The binder, a nanobody, covered a patch of its target where a helix lay beside a stretch of β-strands, offering charged side chains, hydrophobic ones and exposed backbone. The target was a DUF4468 domain-containing protein from Thermocrinis. All structures and binding effects described here were model predictions, and experiments might show otherwise.

Target sequence: MESKAILKGLILGLVLFQTAIGGEVCLSELKNPYPDDYLDYALRRTVERAFLQAGERLRCGEGSEKVTVEVLEYKDIPTGLSPFQRVNSYNLFLSFELKTQSKSYKYSVAVPYFLPSWGQGDLPKRSALEDALGIIYPRLIEDLIRR

Starting nanobody: QVQLVESGGGLVQAGGSLRLSCAASGRTSRISVIGWFRQAPGKEREIVGAIFWGSGRAYYADSVRGRVTISRDYAQNTVYLQMNSLKPEDTAVYYCAADTNDLVTNRFGPSAYDYWGQGTQVTVSS

Numbering ran sequentially along each chain, without an antibody scheme. At the start, the binder's CDR1 loop met the target's helix around R139 and E142, and CDR2 met it around D131. CDR3 paired backbone to backbone with the target's strand at A110. Each candidate mutated the baseline, the best binder so far.

The first candidate combined S29→D and S32→N in CDR1. S29 had touched the target's P138 and hydrogen-bonded to E142, while S32 had touched I135 and hydrogen-bonded to R139. The predicted binding outlook was strongly negative. No reliable pose emerged. An aspartate beside the target's E142 might have been repelled, but neither mutation was tested alone.

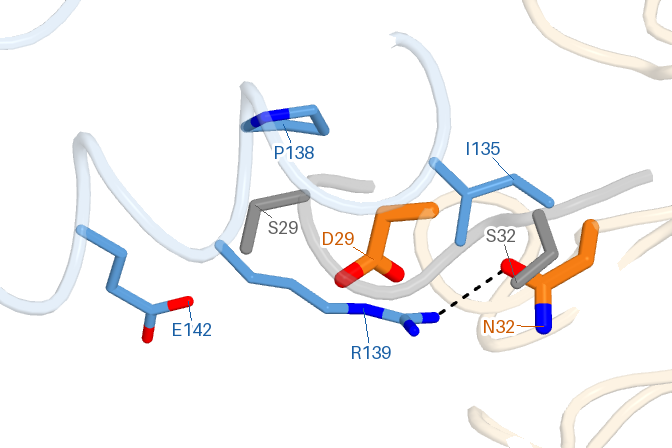
S29→D and S32→N near target I135, P138, R139 and E142, with old side chains gray, new ones orange and target residues blue. Dashes in these pictures mark polar contacts in a single prediction; the text goes by what most predictions agree on, which may be fewer bonds.

S55→T changed a CDR2 serine that had touched and hydrogen-bonded to the target's D131. After this mutation, the predicted affinity was higher, and it entered the baseline. Threonine kept the bond and also reached the target's E130, while the binder's R57 gained a hydrogen bond to target S127's backbone. The added methyl probably improved packing without sacrificing the hydroxyl.

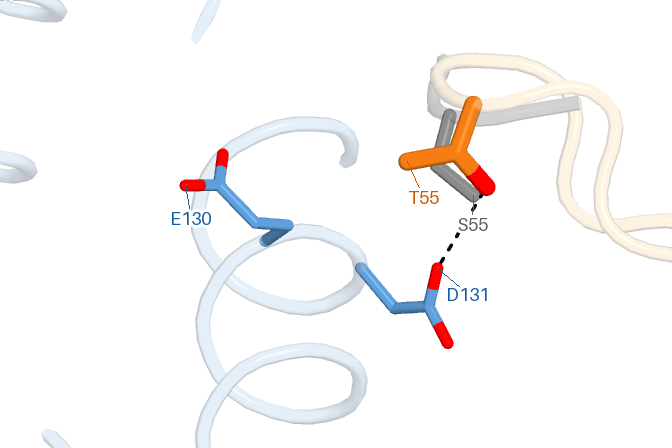
S55→T beside target E130 and D131.

R57→K replaced that CDR2 arginine, which had also formed a salt bridge with the target's D131. My read of the prediction was a probable loss in affinity. Lysine kept the bridge and the backbone bond, although the binder's T55 lost touch with E130. The contacts did not clearly explain the decline, but preserving charge was apparently not enough.

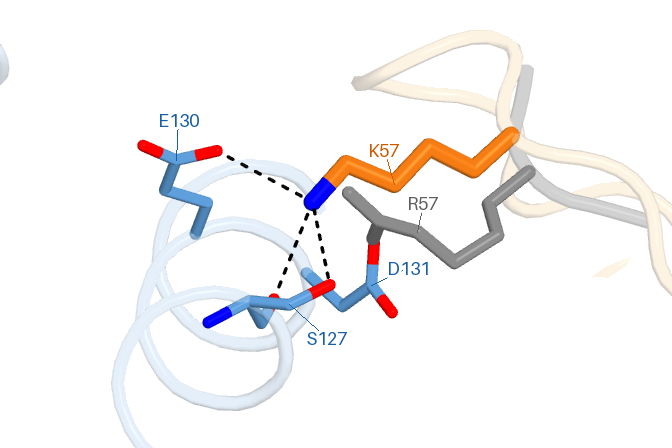
R57→K near target S127, E130 and D131.

V104→L altered a CDR3 valine that had paired with the backbone of target A110 and rested against I135. Modelled binding deteriorated sharply. Leucine retained both contacts and added the target's V111, so nothing obvious was missing. Valine suits extended backbone, and the longer leucine may have fitted poorly between strand and helix.

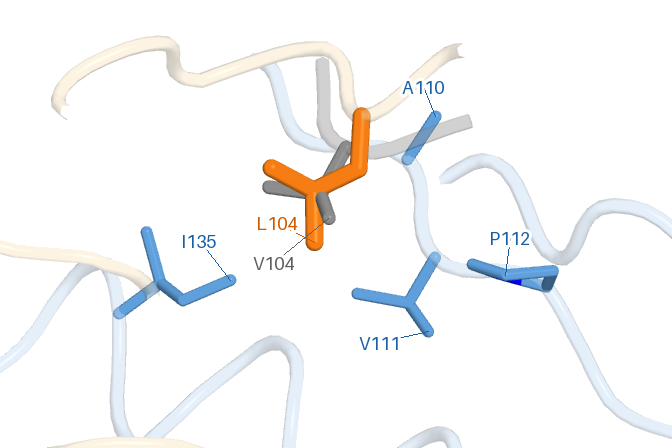
V104→L among target A110, V111, P112 and I135.

S29→F came with T55→H, replacing the serine at the target's P138 and E142 and the threonine at E130 and D131. According to the structural model, the pair left binding about the same, and the baseline stood. Phenylalanine lay against P138 and E142, and histidine hydrogen-bonded to D131 and E130's backbone. The binder's Y59 gained a bond to D131, but its R27 lost a salt bridge to E142, so gains and losses may have cancelled.

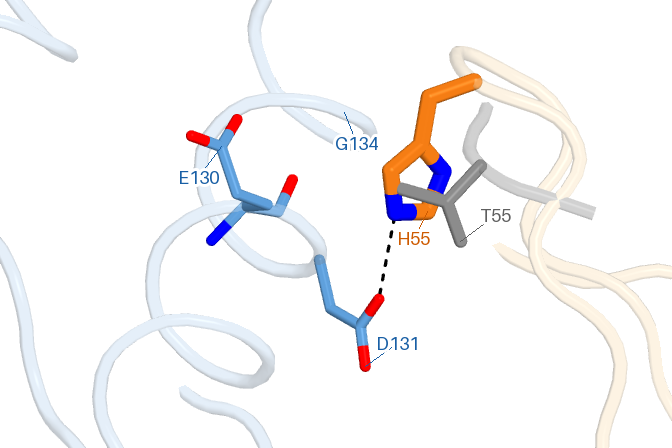
T55→H beside target E130, D131 and G134.

Next came S29→Y, R57→Q and D102→Y. Besides the serine at target E142 and the arginine at D131, these replaced a CDR3 aspartate that had paired with A110's backbone and formed a salt bridge with R139. Against the baseline, computed binding fell steeply. The model could not place the binder reliably. Removing two salt bridges was a plausible cause, though blame could not be divided.

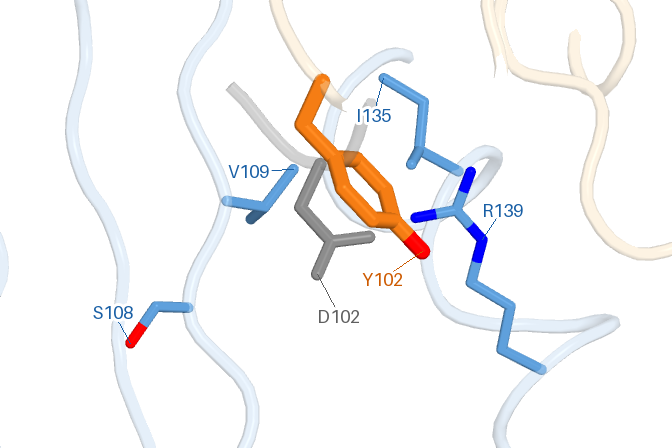
D102→Y laid onto the earlier pose, near target S108, V109, I135 and R139.

G54→L added a side chain where a CDR2 glycine had only grazed the target's G134. The modelled outlook for binding was negative. Leucine reached the target's G134 and Y137, but the binder's S29, T55 and R57 each lost a contact, while S29 gained one. The bulk perhaps nudged the loops out of position along the helix.

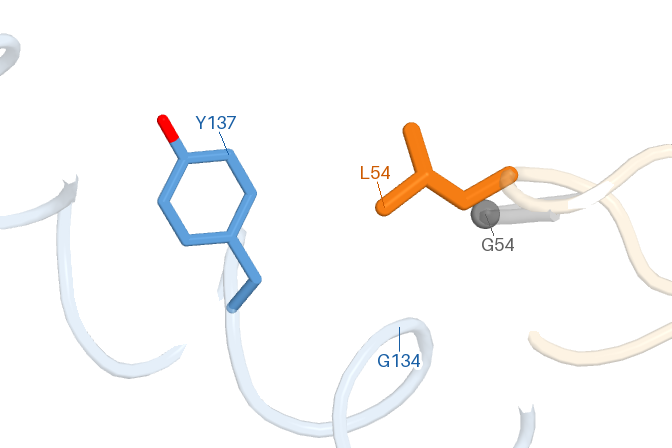
G54→L beside target G134 and Y137.

T105→S trimmed a CDR3 threonine that had rested on the target's N91. Afterwards, the predicted affinity was much lower. Serine only brushed the target's N91 and P112. Since the hydroxyl remained, the missing methyl probably mattered, either for packing or for holding the loop's shape.

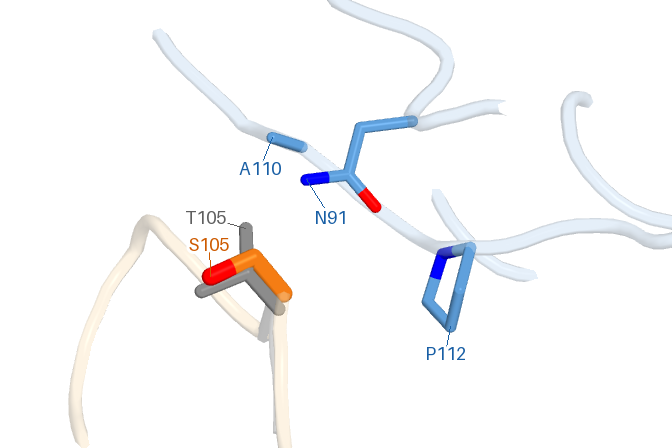
T105→S near target N91, A110 and P112.

Another candidate joined S29→Y, F52→L and T105→S. The serine had met target P138 and E142, the threonine N91, and CDR2's phenylalanine had spanned V111, D131 and I135. I read the prediction as a large loss in affinity. No dependable pose was found. T105→S had been costly alone, so this said little about the other two mutations.

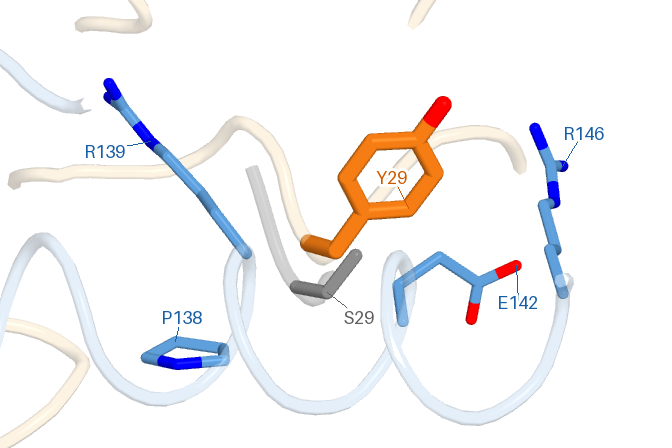
S29→Y near target P138, R139, E142 and R146.

S29→F returned with R107→M, pairing the change at target P138 and E142 with one at a CDR3 arginine that had skimmed P112 and F114. Predicted binding improved, and both mutations joined the baseline. Phenylalanine lay against E142 and methionine against P112, while the binder's Y59 reached F114 and its V104 left I135. An uncharged side chain plausibly suited the hydrophobic P112 and F114 better, though neither mutation was isolated.

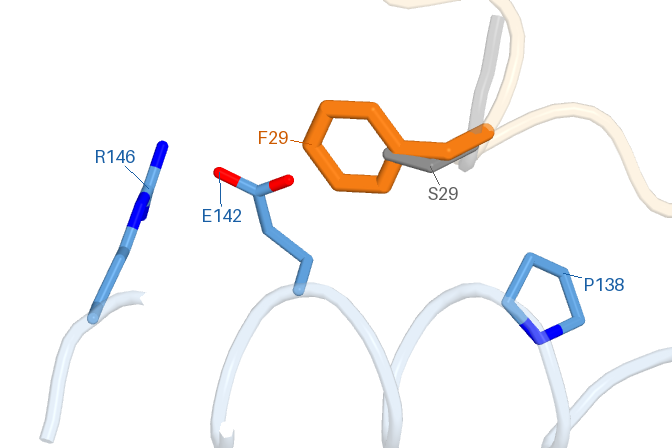
S29→F near target P138, E142 and R146.

D102→L and V104→W changed both CDR3 residues paired with the target's A110, including the aspartate bridging to R139. In the structural model, they greatly decreased binding. The pose was too uncertain to read contacts from. Losing the charge, crowding position 104, or both could have disrupted the backbone pairing.

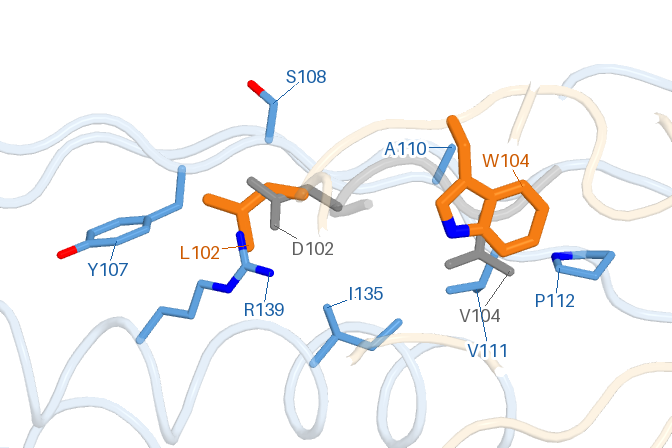
D102→L and V104→W near target A110, V111, I135 and R139.

S32→R, Y59→Q and V104→I touched all three loops. The old residues had contacted, respectively, the target's I135 and R139, its F114, and its A110 backbone. Relative to the baseline, expected binding was far weaker. Again no trustworthy pose emerged. Arginine might have been repelled by the target's R139, and isoleucine might have crowded position 104, but these effects could not be separated.

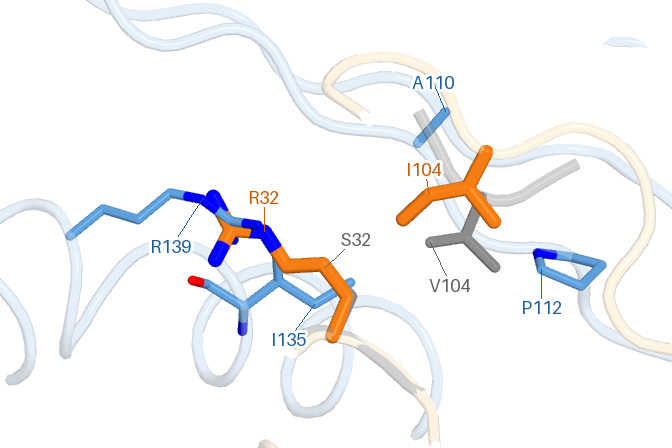
V104→I and S32→R laid onto the earlier pose, near target A110, P112, I135 and R139.

D102→E and L103→V lengthened the aspartate at target A110 and R139 and shortened a CDR3 leucine lying on V109 and A110. The computed binding outlook was neutral, so the baseline stayed. Glutamate preserved the backbone pairing and salt bridge, while valine touched only A110. Keeping an acid and the backbone pairing seemed to be enough here.

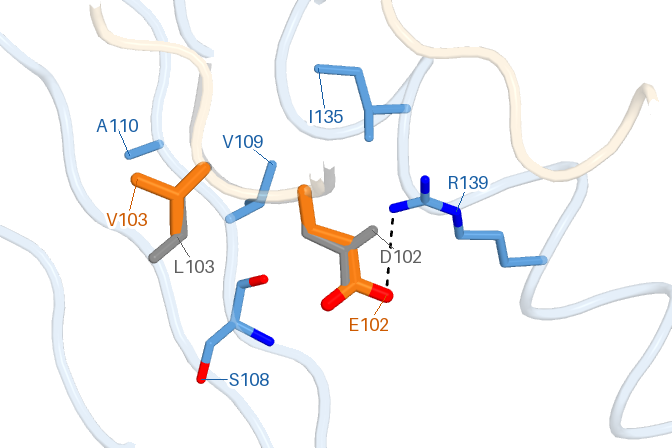
D102→E and L103→V near target S108, V109, A110 and R139.

F29→R replaced the CDR1 ring lying against the target's E142. With this mutation, predicted affinity was about the same, and phenylalanine was retained. Arginine formed no salt bridge with E142, and the residue instead made a backbone hydrogen bond to the target's R139. Position 29 therefore appeared not to need an aromatic ring.

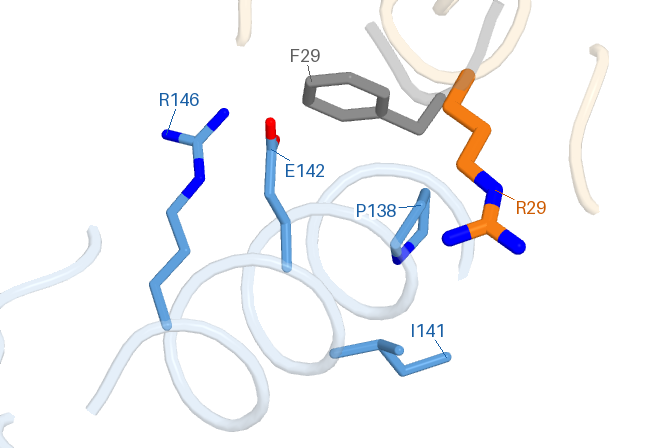
F29→R near target P138, I141, E142 and R146.

R57→N, D99→T and L103→F came together. In this baseline, R57 had touched target S127 and formed salt bridges with E130 and D131, CDR3's D99 had made no lasting contact, and L103 had covered V109 and A110. My reading of the model was a probable gain in affinity, and all three were carried forward. Asparagine hydrogen-bonded to S127 and D131, threonine stayed clear of the target, and phenylalanine extended the coverage to target F93 and S108. Broader packing on the strands was a plausible reason, but no single mutation could take the credit.

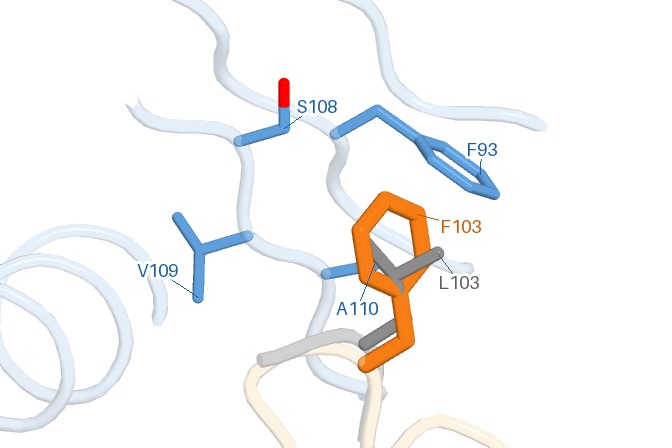
L103→F against target F93, S108, V109 and A110.

Y59→R replaced the CDR2 tyrosine resting on the target's F114. Modelled binding remained comparable, and tyrosine was kept. Arginine formed a salt bridge with the target's D131 and a hydrogen bond to P112's backbone, but the F114 contact went, as did the binder's T55 contact with E130 and N57 bond to S127. It apparently traded one set of interactions for another.

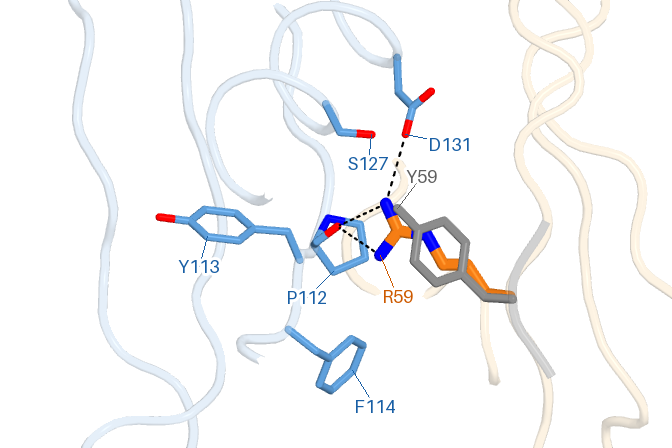
Y59→R near target P112, F114, S127 and D131.

The best design overall carried S29→F, S55→T, R57→N, D99→T, L103→F and R107→M. It had a confidently modelled interface and was predicted to bind far better than the starting nanobody.

Final sequence: QVQLVESGGGLVQAGGSLRLSCAASGRTFRISVIGWFRQAPGKEREIVGAIFWGTGNAYYADSVRGRVTISRDYAQNTVYLQMNSLKPEDTAVYYCAATTNDFVTNMFGPSAYDYWGQGTQVTVSS

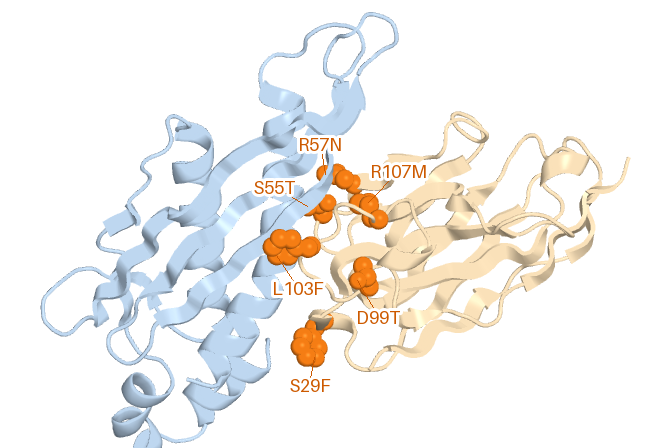
The final complex, with the target pale blue, the binder pale orange and side chains differing from the start as orange spheres.

Along the target's strands, the predictions favored backbone pairing with A110 through binder positions 102 and 104, with an acid at 102 facing R139, valine at 104 and threonine at 105 against N91. The best design added hydrophobic cover, with binder F103 reaching target F93, and binder M107, F108 and Y59 lying over target P112 and F114.

Along the helix, they favored hydrogen-bond donors for the target's D131, with threonine at binder position 55 and, as part of a combination, asparagine at 57. Binder F52 stayed on target V111 and I135, and binder R27 and R30 supplied positive charge for E142, though none was tested alone. Position 29 accepted either phenylalanine or arginine. The predictions argued against enlarging binder positions 54 or 104, trimming 105 or putting lysine at 57 and, less certainly, against removing the acid at 102 or placing like charges beside the target's R139 and E142.